The nanobody covered a patch of UPF0235 protein KC479_03170, a bacterial protein, built around neighbouring strands and the loops beside them.

Target sequence: MRLKVRLIPRASRDAIAGFDASGNLRIRVTAPPVNGAANAAMLKLVARRLRLAPTSVVLVQGAASRTKVLDVPLDEEAVRSRLRH

Starting nanobody: QVQLQESGGGLVQAGGSLRLSCAKSGRDDGINNIGWFRQAPGKEREFVAAINLVRGITNYADSVKGRFTILRDKGMNTAYLQMNSLEPEDTAVYYCAASNVLISSPSDAEFWGQGTQVTVSS

Folding the sequences together gives this model.
């Protein structure tokens, strides 16, 4: 599925902070917003939280934007279920 | 660092076919996306096609849809560009590029190959 996310770099800790009112999954990473470091940390965090292989989550849009689109090898129900527990 | 080696360029008659290869080697710090760009004399480098080597997700420029197909090998280190129904307007230097993001523009590319010439004669 295509997962809309909002990346928050330079946070105090790595965390997935739930969906906002616009349907974006808020993702906090400690990594700085410098040339892919925050993006790499985000991809690793999402893959780990969803129990997916580290390379299976693909950044398909918004590499230079706070709002991004990920391609995740799960359907939306499975993503939301795994985010709950 | 990631290194890219293109091959398969050459001279072909209009209506013909060519297959380009891009082999990725070196350290692989999440660099799992390969793309093809082309640059004709006096023109800007333009996007052609891209693939994610792990998942096989693809992206194509409108100008090549239905004629070009991007493929990957099972080793996840090589991408191929199958070019069918070639036209003189496809004449260009073709560049392989690599990135940690699915490529759609030159700014997405982190690593570049040296290029391979494709010439389509009428």
């Amino acid at each position: 599925m295509r997962l809309k996310v909002r990346l928050i770099p330079r946070a105090s800790r790595d965390a997935i902070a739930g969906f906002d009112a616009s349907g974006n999954l808020r993702i906090r990473v400690t990594a700085p917003p410098v040339n892919g470091a925050a993006n790499a940390a985000m991809l690793k965090l999402v893959a780990r939280r969803l129990r997916l292989a580290p390379t299976s989550v693909v950044l398909v849009q918004g590499a230079a934007s706070r709002t991004k689109v990920l391609d995740v090898p799960l359907d939306e129900e499975a993503v939301r279920s795994r985010l709950r527990h | 660092q990631v290194q890219l080696q293109e091959s398969g360029g050459g001279l072909v008659q209009a209506g013909g076919s060519l297959r380009l290869s891009c082999a990725k080697s070196g350290r692989d710090d999440g660099i799992n996306n390969i793309g093809w760009f082309r640059q004709a004399p006096g023109k800007e480098r333009e996007f052609v096609a891209a693939i994610n080597l792990v998942r096989g997700i693809t992206n194509y420029a409108d100008s090549v849809k239905g004629r070009f197909t991007i493929l990957r090998d099972k080793g996840m280190n090589t991408a191929y560009l199958q070019m069918n129904s070639l036209e003189p307007e496809d004449t260009a230097v073709y560049y392989c590029a690599a990135s940690n993001v699915l490529i759609s523009s030159p700014s997405d590319a982190e690593f570049w190959g040296q290029g391979t010439q494709v010439t389509v004669s009428s």

Numbering runs sequentially along each chain rather than by an antibody scheme. All structures and binding outcomes here were predicted, not measured.

At the start, CDR2 lay across the target's strands: binder N52 rested on target V58, V54 on T55, and I57 on V58 and D71. Binder R55 formed a salt bridge with target D71, hydrogen-bonded to the backbone of S56 and D71, and packed against S56, V58 and P73. In CDR3, V101 touched target L59 and A63, while L102 paired its backbone with L59 and leaned on V60. This design was the first incumbent, the running best on which each candidate was built and against which it was judged.

The binder bearing N52I and V54P was predicted to engage the target far less tightly than the incumbent. It had no reliable pose. Losing the polar amide over target V58, or stiffening CDR2 with proline beside T55, may have disturbed the loop.

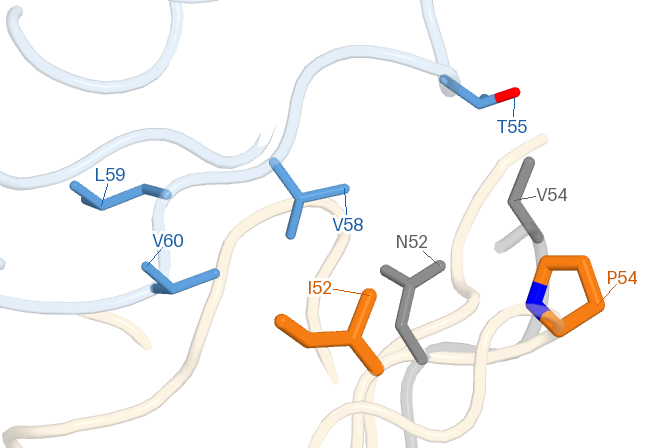
N52I and V54P near target T55, V58, L59 and V60, with old side chains gray, new ones orange and target residues blue. In every panel, a dashed line is a polar contact in that particular model; the description keeps to bonds found in a majority of the models.

With N52V and I57K, the binder was a far weaker predicted hit, again without a dependable placement. Both original residues had touched target V58, and lysine's possible attraction to D71 evidently did not rescue the pair.

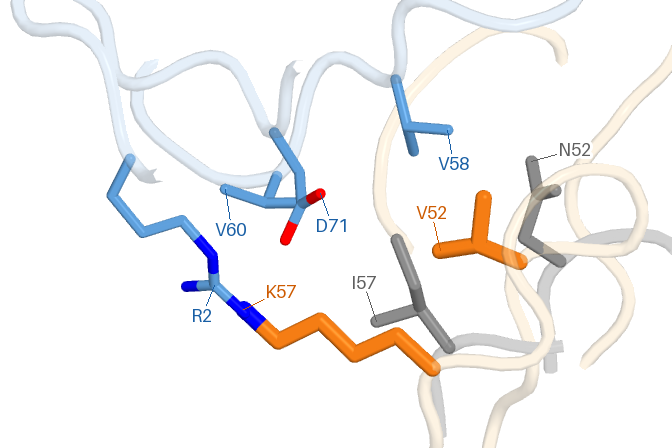
N52V and I57K overlaid on the earlier pose, near target V58, V60 and D71.

The V54F, I57L mutant was expected to bind more avidly and became the incumbent. Phenylalanine kept the contact with target T55, leucine kept V58 and D71, and binder V101 additionally reached V60. A broader ring and differently branched side chain may have seated the binder better, though their contributions were not separated.

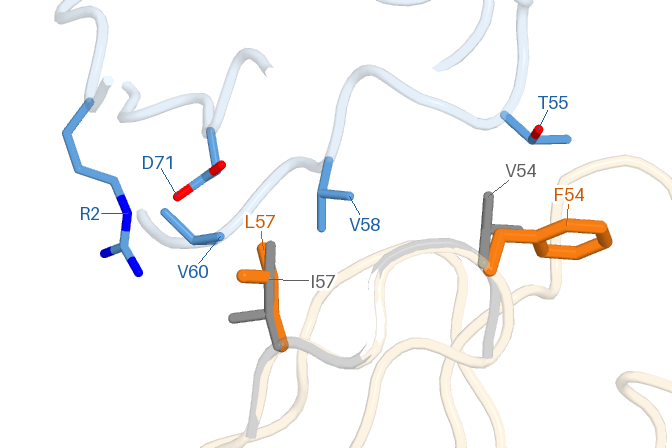
V54F and I57L near target T55, V58, V60 and D71.

L57I with V101F rendered the binder far less potent in the prediction. Isoleucine touched the same target residues as leucine, whereas F101 kept L59 and A63 but lost V60. The ring may have been too bulky for this part of the strand.

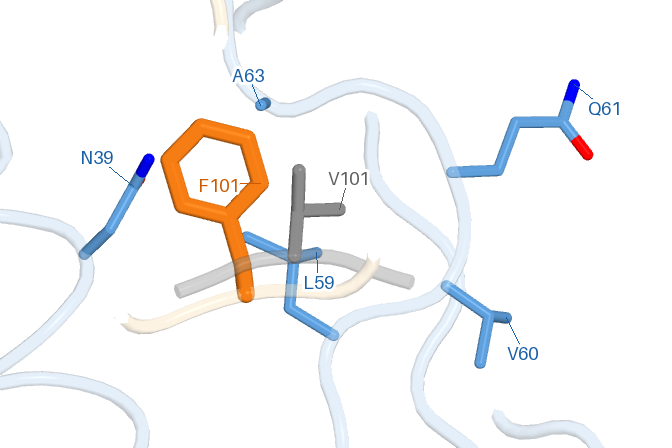
V101F near target L59, V60 and A63.

Carrying N32E and V101W, the binder was modelled as engaging far less tightly, and its position became uncertain. In CDR1, N32 had only grazed target T55, while V101 had covered three residues, making the large indole the likelier problem.

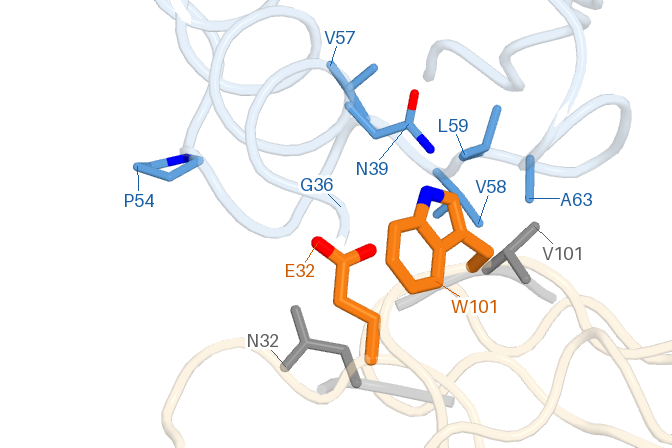
N32E and V101W overlaid on the earlier pose, near target V58, L59 and A63.

The candidate with R55F and L57H was a much weaker computed hit, with no trustworthy pose. Phenylalanine could supply neither arginine's salt bridge to target D71 nor its side-chain hydrogen bonds, and histidine put a polar ring where leucine had met V58.

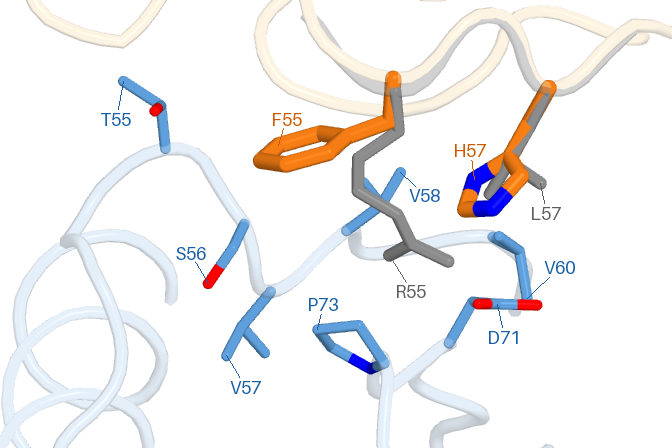
R55F and L57H overlaid on the earlier pose, near target S56, V58 and D71.

The F54T, L57F mutant was expected to bind far less avidly. Both positions kept their target partners, but binder V101 lost V60. Shrinking one side chain and enlarging the other may have shifted how the binder sat.

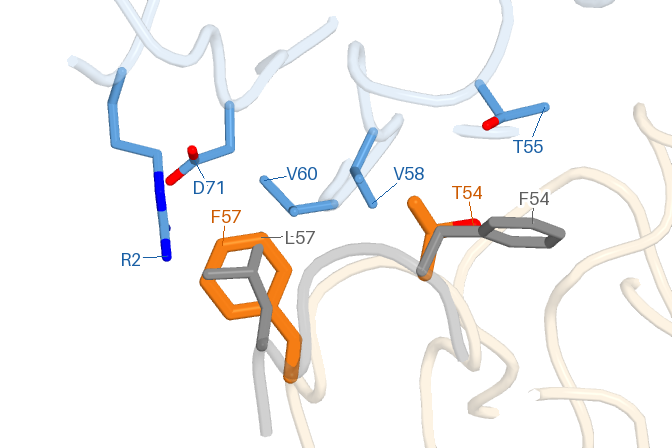
F54T and L57F near target T55, V58, V60 and D71.

R55V and L102I made the binder far less potent by prediction, leaving its placement unresolved. Valine lacked the reach and charge to pair with target D71. Isoleucine's branching close to the main chain may also have strained the backbone bond to L59.

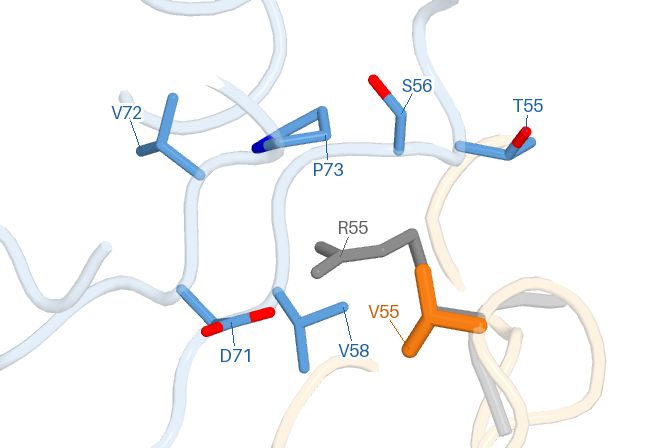
R55V near target S56, V58, D71 and P73.

The binder bearing F54Y and R55K was predicted to hold the target far less tightly. Tyrosine still met target T55. Lysine preserved the D71 salt bridge and the bond to S56, but lost the D71 backbone bond and the P73 contact. Charge alone seemingly could not replace arginine's broad guanidinium group, though the tyrosine hydroxyl may have shared the cost.

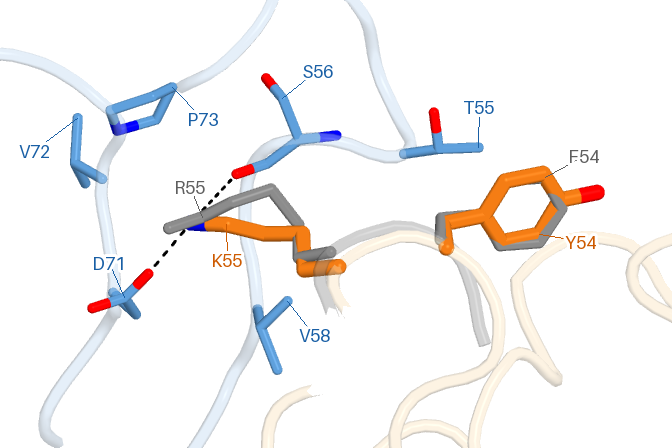
F54Y and R55K near target T55, S56, D71 and P73.

With L57M and L102P, the predicted hit was far weaker and no convincing pose emerged. Proline has no backbone NH and restricts the chain, so it plausibly disrupted the pairing with target L59. Methionine's own effect remained unknown.

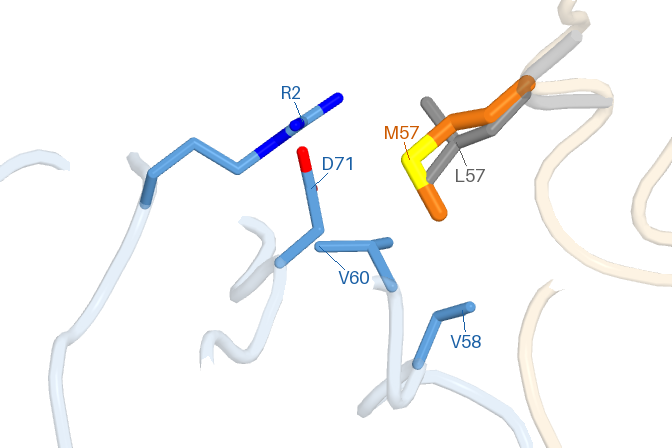
L57M overlaid on the earlier pose, near target V58, V60 and D71.

The N52Q, L57E mutant was expected to bind much less avidly and could not be placed with confidence. Glutamine lengthened the side chain over target V58, while glutamate brought a likely repulsive charge toward D71.

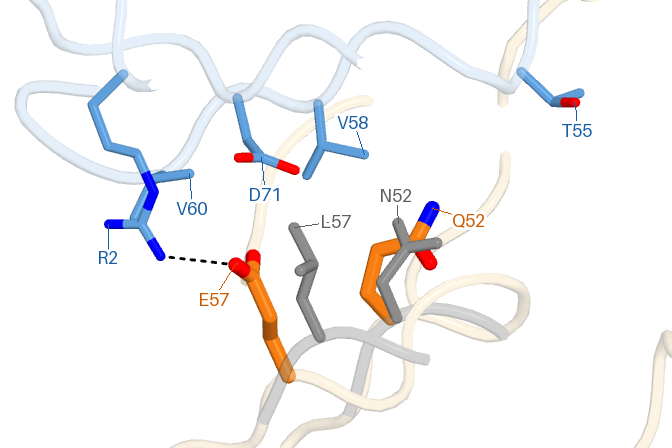
N52Q and L57E near target V58, V60 and D71.

N32G with L57I lowered the binder's predicted potency. Glycine gave up a marginal touch on target T55, isoleucine retained V58 and D71, and binder V101 lost V60. That contact had been missing in every placed design with I57, hinting that leucine positioned the binder better. The milder drop than with L57I and V101F also suggested that F101 had carried a cost of its own.

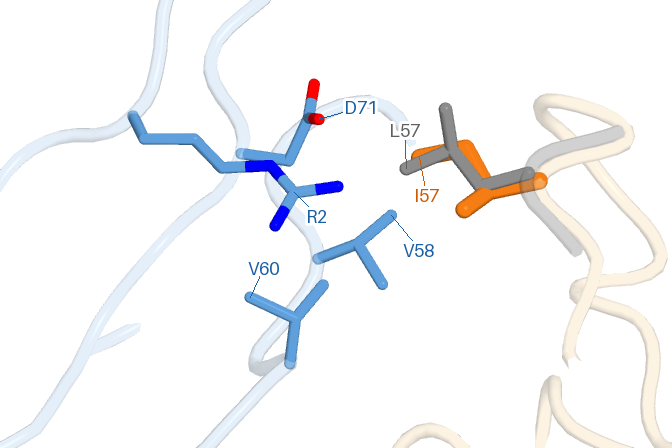
L57I near target V58, V60 and D71.

Bearing F54K and L57W, the binder was computed to engage far less tightly, with no settled pose. A flexible, charged chain replaced the ring on target T55, and tryptophan may have crowded V58 and D71.

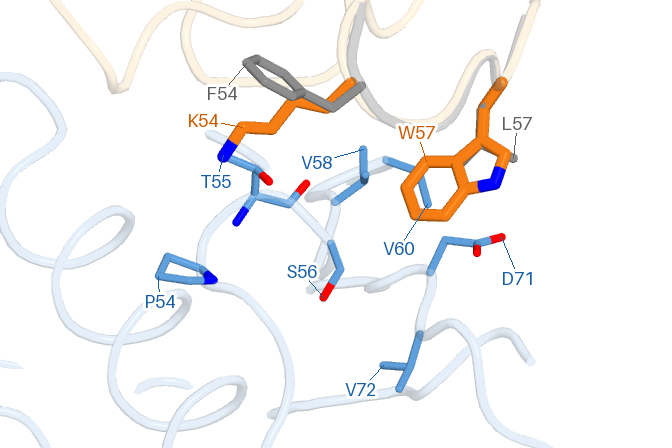
F54K and L57W overlaid on the earlier pose, near target T55, V58 and D71.

The candidate with D29E and N100T was a stronger predicted hit and took over as incumbent. In CDR1, D29 had made no lasting contact, but glutamate, one carbon longer, formed a salt bridge with K44 on the target's helix. In CDR3, N100 had merely brushed target G36 and L59, whereas threonine settled against G36 and N39. Either new contact could have driven the gain.

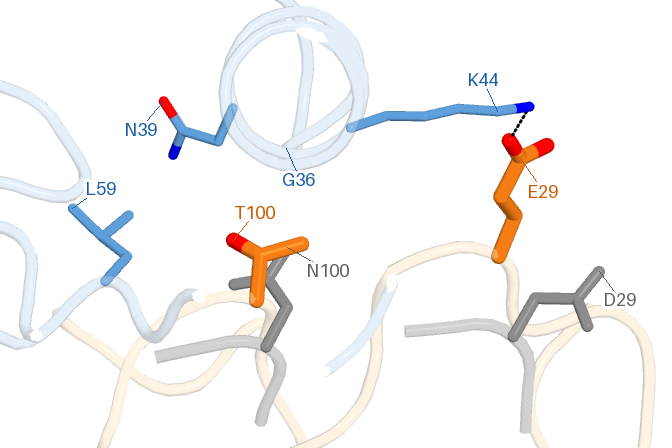
D29E and N100T near target G36, N39, K44 and L59.

The N52H, E110L mutant was expected to bind more avidly and became the incumbent in turn. Histidine stayed on target V58, offering a flat face while remaining polar. In CDR3, E110 had only skimmed the target's N35 and G36 loop, and leucine now packed against N35. Trading a charge for nonpolar contact may have helped, but the mutations were not tested separately.

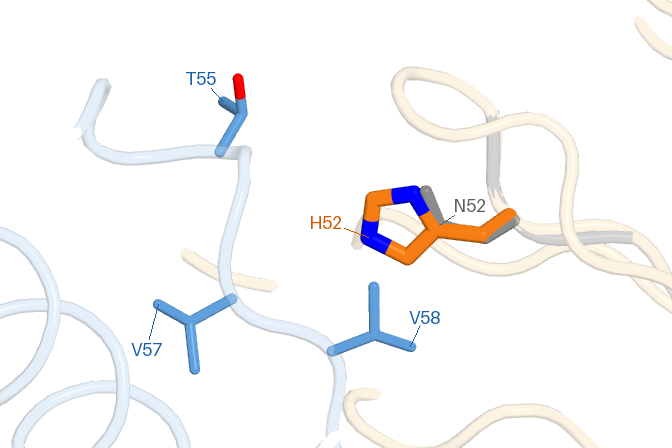
N52H near target T55, V57 and V58.

H52N with L110Y rendered the binder less potent in the model. Asparagine still touched target V58, tyrosine covered both N35 and G36, and binder T100 gained a hydrogen bond to N39. These added contacts did not explain the decline.

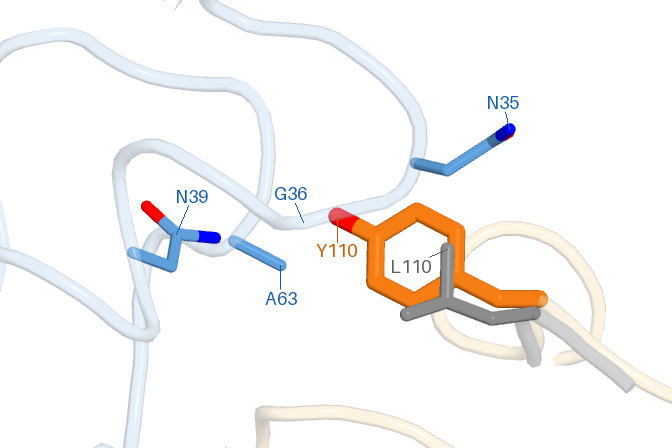
L110Y near target N35, G36 and N39.

The binder bearing R55H and T100V was predicted to engage far less tightly. Valine kept threonine's contacts with target G36 and N39. Histidine hydrogen-bonded to D71 but lost the salt bridge, the bond to S56 and the P73 contact. Binder H52 picked up target T55 while L57 left V58 and D71, suggesting that CDR2 had shifted without its arginine.

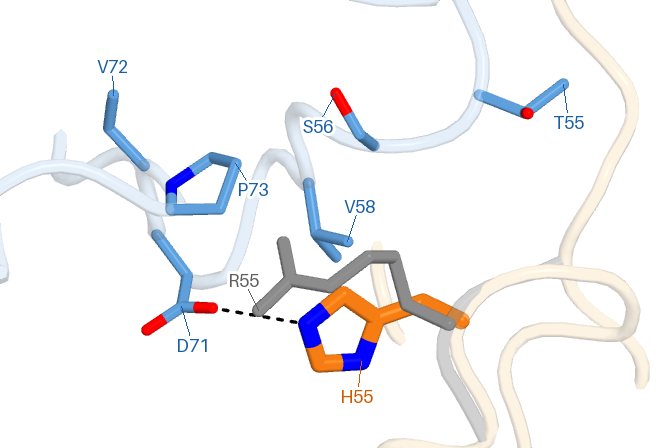
R55H near target S56, V58, D71 and P73.

The best design overall carried D29E, N52H, V54F, I57L, N100T and E110L. It was predicted to bind far better than the start, with a confidently modelled interface.

Final nanobody: QVQLQESGGGLVQAGGSLRLSCAKSGRDEGINNIGWFRQAPGKEREFVAAIHLFRGLTNYADSVKGRFTILRDKGMNTAYLQMNSLEPEDTAVYYCAASTVLISSPSDALFWGQGTQVTVSS

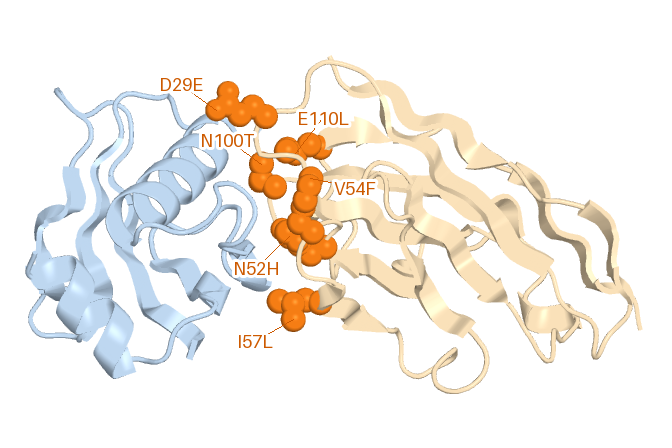
The final complex, with the target pale blue, the binder pale orange and side chains that differ from the start as orange spheres.

Because mutations came in pairs, each positional preference was an inference. The predictions favored a binder anchored on the target's strands, with R55 holding target D71 and the S56 backbone, and L102 pairing with L59. Around these anchors they favored moderately sized nonpolar side chains, L57 on target V58 and D71 and V101 on L59, V60 and A63, together with H52 on V58 and F54 on T55. At the rim, they favored E29 reaching target K44, a compact T100 against G36 and N39, and L110 on N35. Candidates were predicted to fare poorly when they replaced R55, even with lysine, introduced proline at 54 or 102, or put charges at 57 or rings at 57 or 101.